Scientist: The target is a ParB/Sulfiredoxin domain-containing protein from Erysipelotrichales: MRIIKVDISQINYQYRDYDQNLYDSVMRIGFSFPIQLIIKDNKYLCLDGHKRLSVLQDILEKNPQYKRGSQVYVLIKNNDNIRSNDCWRGRNSH

The starting nanobody, numbered sequentially along its chain, is: QVQLQESGGGLVQAGGSLRLSCAVSGSSFRIRNADWYRQAPGKQRELVASLISNGNTNYADSVKGRFTITRDNAKNTVYLQMNSLKPEDTAVYYCHAELRPRDRPGSLSEYWGQGTQVTVSS

Backbone model:
């Protein structure tokens, strides 16, 4: 099991809606557990953490000097049965 | 009310280039995810290019190396630069965007453009 630090700009995720509670939590304490990724075609594809990354993007857009910065811990998972569409597309916003 | 305004389509010779534009009306929304789709007569609509909120891009295999999706945040506009055009690129091209209200982080709504015709003659 490998945990590394990766800049959000290197992670392929889709922006998703989220509630104020998640925004407030990330603003105050950051991420409580790593973003889960796979490596496919030399890209980091987000499996779990799209909403937390969306929050971080909005925080950084409003305040580029956010104290926790733009790097996040990630856990790289095996991708044996996972397709890019499952990580990237196939979800509707509400 | 939000509208996606497409422009740049038309008739072009094979090997030529076109630049499609998709502008979000007003300044009350920010583009978070954007795509270009196309639909040729008698075929299903297909994804051509995607640009997600942090600037990462994906392309359909049939257009890789020839098409480039970009965004101008100041103009709230997404572009599709189409080079080395082929007759099989002939289709109606649709802009699709997921927009966030400027004053409500975490809110997201989906919009489609009306489409713009691209015709590539041999």
């Amino acid at each position: 099991m490998r945990i590394i630090k990766v800049d959000i700009s290197q992670i392929n995720y889709q922006y998703r809606d989220y509630d104020q509670n998640l925004y407030d939590s990330v603003m105050r304490i950051g991420f409580s557990f790593p973003i889960q990724l796979i490596i496919k075609d030399n890209k980091y594809l987000c499996l779990d953490g799209h909403k937390r990354l969306s929050v971080l993007q909005d925080i950084l857009e409003k305040n580029p000097q956010y104290k926790r910065g733009s790097q996040v811990y990630v856990l790289i998972k095996n991708n044996d049965n996972i397709r890019s569409n499952d990580c990237w597309r196939g979800r509707n916003s509400h | 009310q939000v509208q996606l305004q497409e422009s740049g389509g038309g008739l072009v010779q094979a090997g030529g280039s076109l630049r499609l534009s998709c502008a979000v009306s007003g300044s009350s929304f920010r583009i978070r995810n954007a795509d270009w789709y196309r639909q040729a007569p008698g075929k299903q609509r297909e994804l051509v290019a995607s640009l997600i909120s942090n600037g990462n891009t994906n392309y359909a295999d049939s257009v890789k190396g020839r098409f480039t999706i970009t965004r101008d945040n100041a103009k709230n506009t997404v572009y599709l630069q189409m080079n080395s055009l082929k007759p099989e690129d002939t289709a109606v091209y649709y802009c699709h965007a997921e927009l966030r209200p400027r004053d409500r982080p975490g809110s997201l709504s989906e919009y489609w453009g009306q489409g713009t015709q691209v015709t590539v003659s041999s």

Colleague: All the structures and binding effects we discuss are computed predictions, not measurements.

Scientist: What happens with I52R in CDR2, plus R100L and P105Y in CDR3?

Colleague: The variant ranks far lower, with no reliable placement on the target. In the parent sequence, our best design so far, I52 rests against target N12, Y13 and W88, P105 touches target D58, and R100 forms salt bridges with target D58 and E61. Losing that charge pairing may hurt, but the three mutations can't be separated.

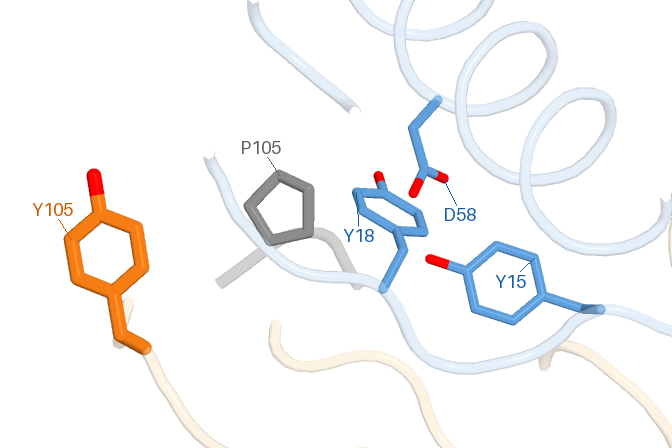
P105Y is overlaid on the earlier pose near target Y15, Y18 and D58, with the old side chain gray, the new one orange and target residues blue. Throughout, dashed lines are the polar contacts of just the one model drawn; the text follows the consensus of the predictions, so the two can differ.

Scientist: And N58W, in CDR2?

Colleague: The ranking is essentially unchanged. Asparagine touches target W88, whereas tryptophan lies against target N85 and hydrogen-bonds to it. That looks like an even trade, and we keep the starting sequence.

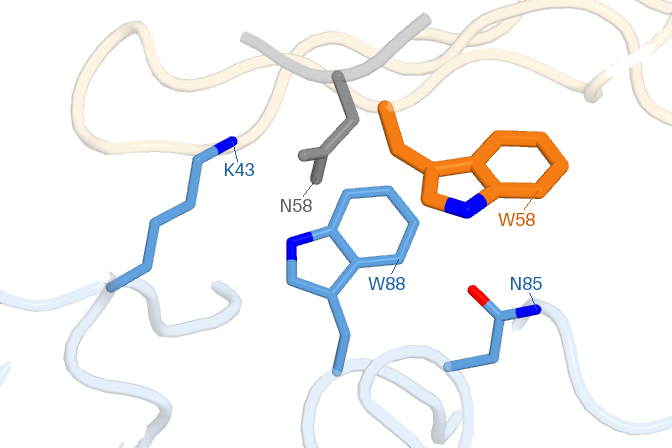
N58W is shown with target K43, N85 and W88.

Scientist: What about S50W with S53V, also in CDR2?

Colleague: The pair ranks higher and becomes the parent sequence. S53 only grazes target Y13, Y15 and Q57, while valine settles against all three, plausibly because its nonpolar branches suit the aromatic rings. Position 50 has no steady contact before or after. The pose also shifts, though, so valine can't take sole credit.

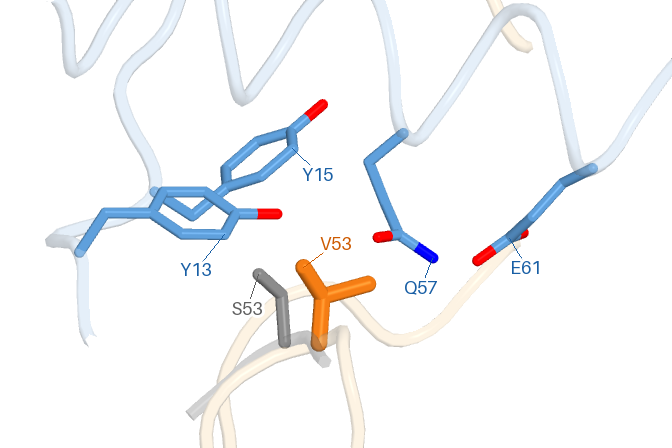
S53V is shown with target Y13, Y15, Q57 and E61.

Scientist: Suppose we reverse a charge in CDR1 with R30E?

Colleague: The predicted effect is about neutral. The salt bridge to target E61 disappears, and glutamate finds no lasting partner. The nanobody shifts, bringing W50 and I52 against target W88, which may compensate. The parent sequence keeps R30.

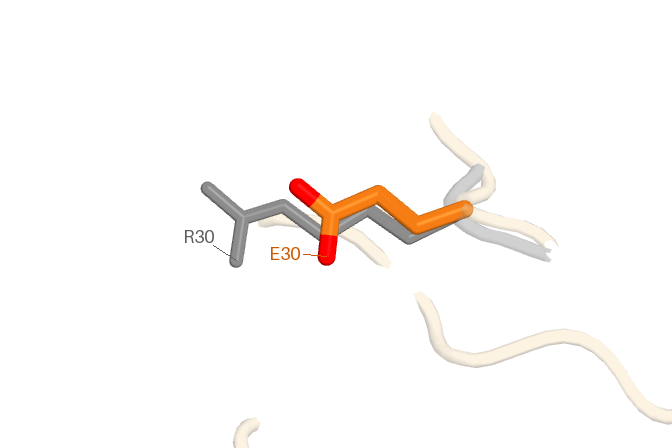
R30E is shown with the old binder overlaid on the new pose and no target residue close enough to draw.

Scientist: How does a round combining R32M in CDR1, I52Q and P105Y fare?

Colleague: It is predicted to stabilize the complex, and all three carry forward. M32 keeps arginine's contact with target Y15 but gives up salt bridges to D58 and E61. Q52 retains the contact with target N12, reaches Y13 and hydrogen-bonds to its backbone. P105 lies by target Y18, D19 and Q20, whereas Y105 leans on the helix at D58 and K62. In the shifted pose, R100 also regains a salt bridge to target E61. Any of these mutations could contribute.

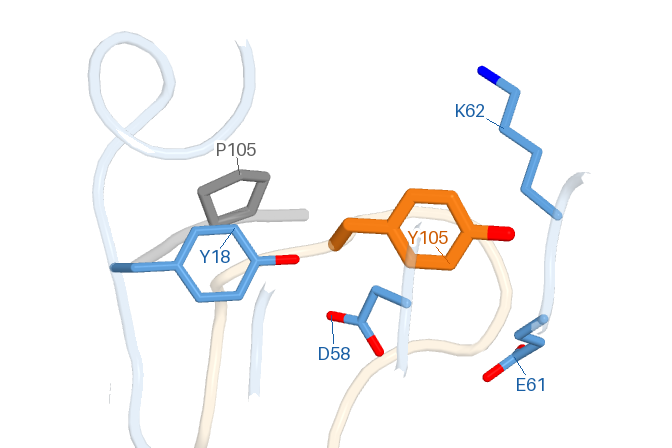
P105Y is shown with target Y18, D58, E61 and K62, with the old binder overlaid on the new pose.

Scientist: What does G106L do in CDR3?

Colleague: The modelled interaction gets weaker, so glycine stays. Its backbone hydrogen-bonds to target Y18, while leucine merely rests against that residue, and R100 loses its bridge to target E61. Having no side chain probably lets glycine bring the loop close.

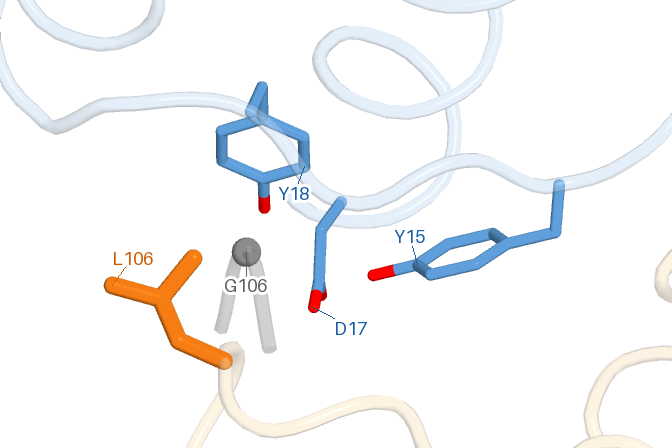
G106L is shown with target Y15, D17 and Y18.

Scientist: And R30D, N58V and R100Y together?

Colleague: That is a large predicted loss, leaving the binding geometry uncertain. The parent sequence uses R30 and R100 to pair with the target's acidic D58 and E61, and N58 to hydrogen-bond with target N12 and K43. Removing both positive charges while adding a negative one is a likely cause, though valine may contribute.

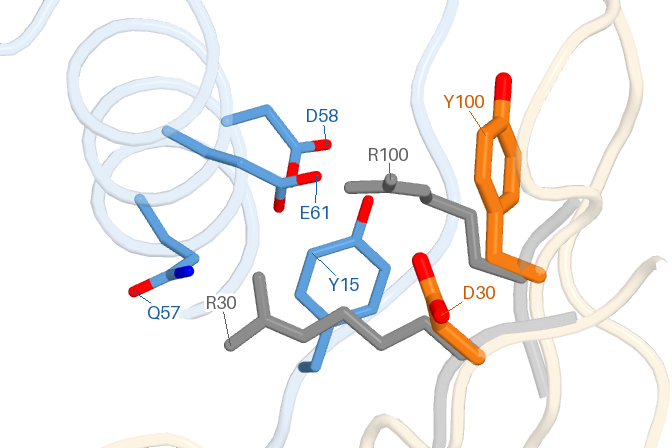
R100Y and R30D are overlaid on the earlier pose near target Y15, Q57, D58 and E61.

Scientist: What about R30W alone?

Colleague: It ranks much lower, and no trustworthy pose emerges. Tryptophan cannot reproduce R30's salt bridge to target E61. Since R30E was tolerated earlier, either bulk is the problem or the charge matters more now that R32 is gone.

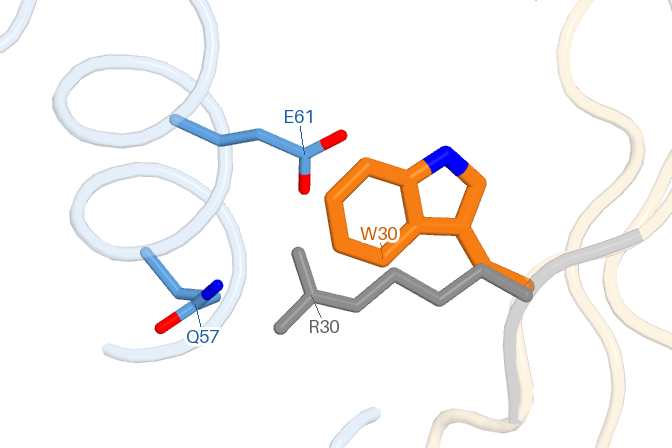
R30W is overlaid on the earlier pose near target Q57 and E61.

Scientist: Then R30L, with Y105N and L108P in CDR3?

Colleague: They are predicted to destabilize the complex severely, and its arrangement is unresolved. They replace R30's bridge to target E61, Y105's ring against target D58 and K62, and L108's contact with target Y15 and R16. Proline could also distort the loop, but no single cause is isolated.

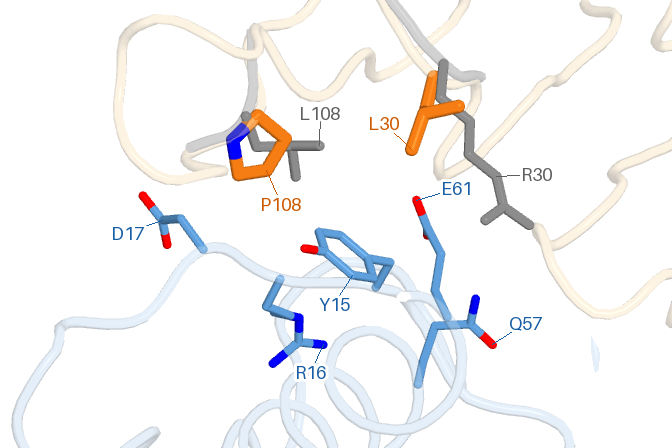
L108P and R30L are overlaid on the earlier pose near target Y15, R16, D17, Q57 and E61.

Scientist: How about N54Q in CDR2, with R100G and L108H?

Colleague: The ranking falls steeply, with no dependable pose to inspect. In the parent sequence, N54 hydrogen-bonds to the backbone of target I8 and I11, which the longer glutamine might not manage. Glycine cannot make R100's salt bridges, and histidine puts a polar ring in L108's place. We keep none of them.

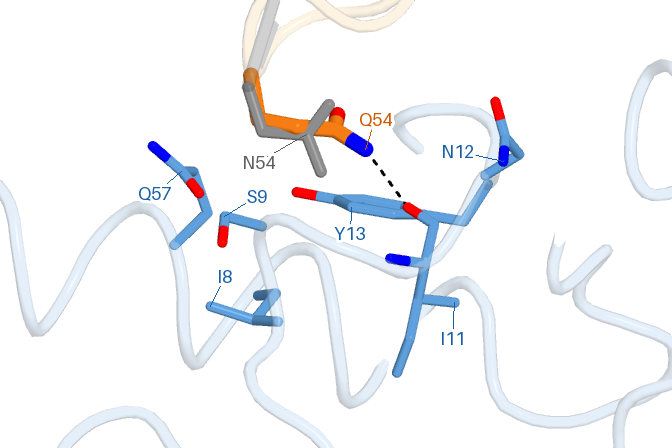
N54Q is shown with target I8, S9, I11, N12, Y13 and Q57.

Scientist: What does G106Y give?

Colleague: A predicted loss. Tyrosine only brushes target D17 and Y18, and glycine's backbone bonds to Y18 vanish, along with the bridge from R100 to target E61. As with leucine, a large side chain seems to disrupt the loop's fit.

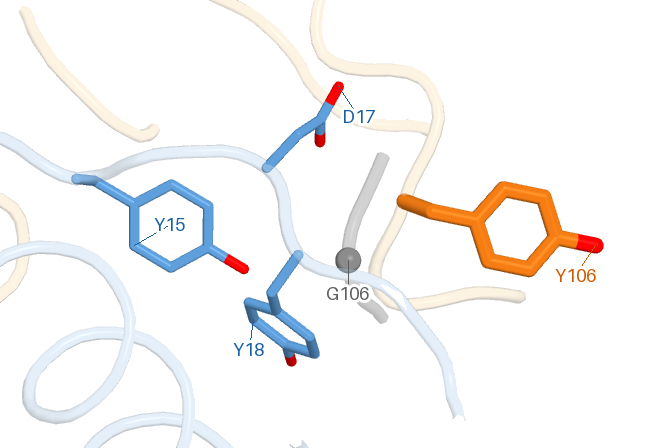
G106Y is shown with target Y15, D17 and Y18.

Scientist: And L108H by itself?

Colleague: The modelled interaction becomes much weaker. Histidine still touches target Y15 and R16 and even adds hydrogen bonds to D17. However, the nanobody's N33, in CDR1, loses both its contact with target Y15 and its bond to that residue's backbone. Leucine may support that neighbouring interaction, so it stays.

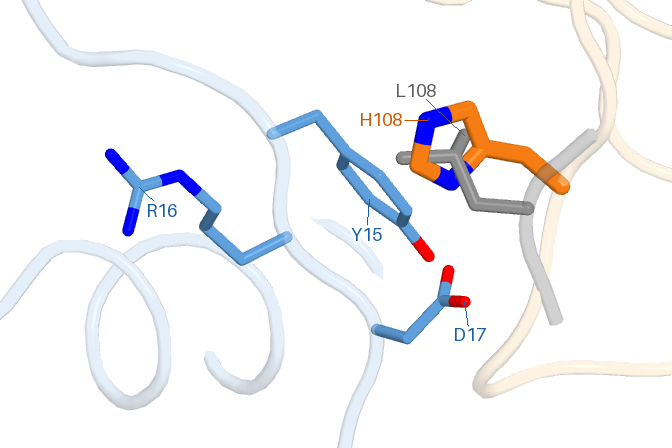
L108H is shown with target Y15, R16 and D17.

Scientist: What happens when R100K accompanies L108D?

Colleague: This variant ranks far below the parent sequence and can't be placed with confidence. Lysine keeps the charge that R100 offers target D58 and E61, though with different geometry. Aspartate replaces leucine's nonpolar surface at target Y15 and R16, and could be repelled by nearby D17. Position 108 alone might explain the result, so lysine remains an open question.

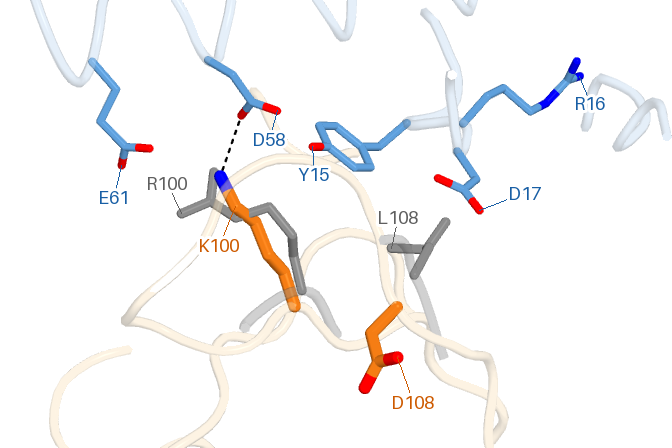
R100K and L108D are shown with target Y15, R16, D17, D58 and E61.

Scientist: Back in CDR2, what about Q52T?

Colleague: It ranks about level. Threonine keeps the contacts with target N12 and Y13 but lacks the bond to Y13's backbone, suggesting that bond is dispensable. The parent sequence retains Q52.

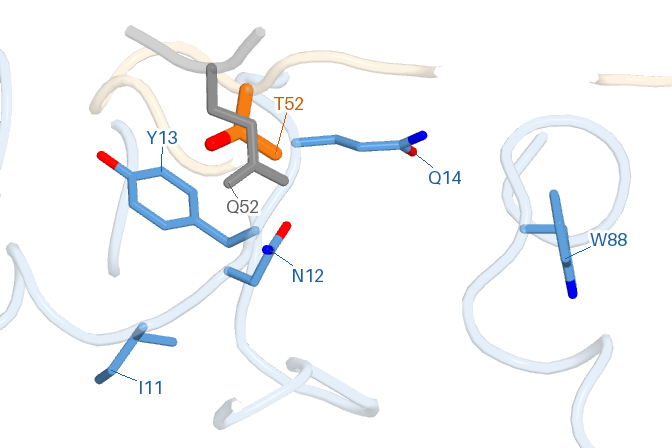
Q52T is shown with target I11, N12, Y13, Q14 and W88.

Scientist: And R30T with D35N, both in CDR1?

Colleague: The pair is predicted to destabilize the complex and is dropped. Threonine makes no steady contact in place of the salt bridge to target E61. Position 35 goes from no stable contact to skimming target Q14. The missing bridge is the more apparent explanation, although D35N isn't tested alone.

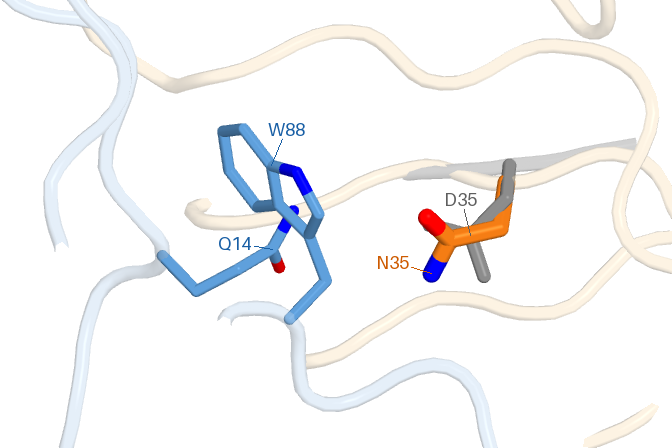
D35N is shown with target Q14 and W88.

Scientist: What does N58M do?

Colleague: It brings a predicted gain and carries forward. Asparagine's hydrogen bonds to target N12 and K43 give way to methionine lying against N12 and L45. W50 also gains contact with target Y13 and Q14, and Q52 hydrogen-bonds to N12. A flexible, nonpolar chain probably suits L45, which tryptophan did not contact in the earlier background.

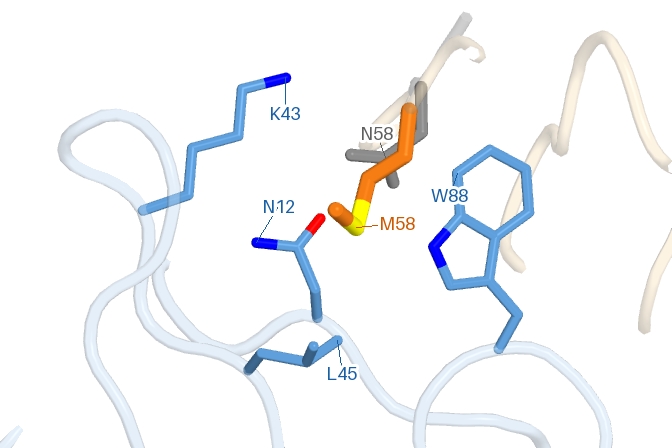
N58M is shown with target N12, K43, L45 and W88.

Scientist: Which design is best overall?

Colleague: The one carrying R32M, S50W, I52Q, S53V, N58M and P105Y. It ranks far above the start and has a confidently predicted interface: QVQLQESGGGLVQAGGSLRLSCAVSGSSFRIMNADWYRQAPGKQRELVAWLQVNGNTMYADSVKGRFTITRDNAKNTVYLQMNSLKPEDTAVYYCHAELRPRDRYGSLSEYWGQGTQVTVSS

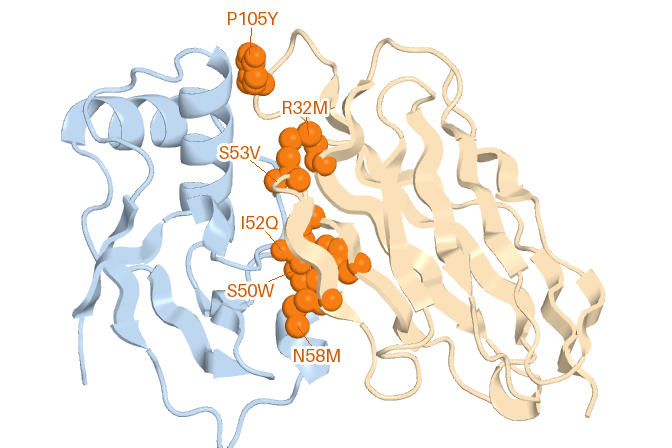
The final complex shows the target in pale blue, the binder in pale orange and the side chains that differ from the start as orange spheres.

Scientist: So what does this target want from a binder?

Colleague: The predictions favor positive charge facing the target helix at D58 and E61, supplied by R30 and R100, with Y105 alongside. R100 is only ever changed with other residues, so its importance is inferred.

Along the target loop from N12 to Y18, they favor nonpolar contact and backbone hydrogen bonds. Glycine at 106 and leucine at 108 have the clearest support. M32, W50 and V53 cover the target's tyrosines, though they arrive in combinations, while N33 and N54 bond to its backbone. Position 52 accepts glutamine or threonine, and methionine at 58 suits target L45.

The predictions argue against large side chains at 106, histidine at 108, tryptophan at 30, and stripping further positive charge from the face that meets the acidic helix. They also caution against adding hydrogen bonds at the expense of a neighbour's fit.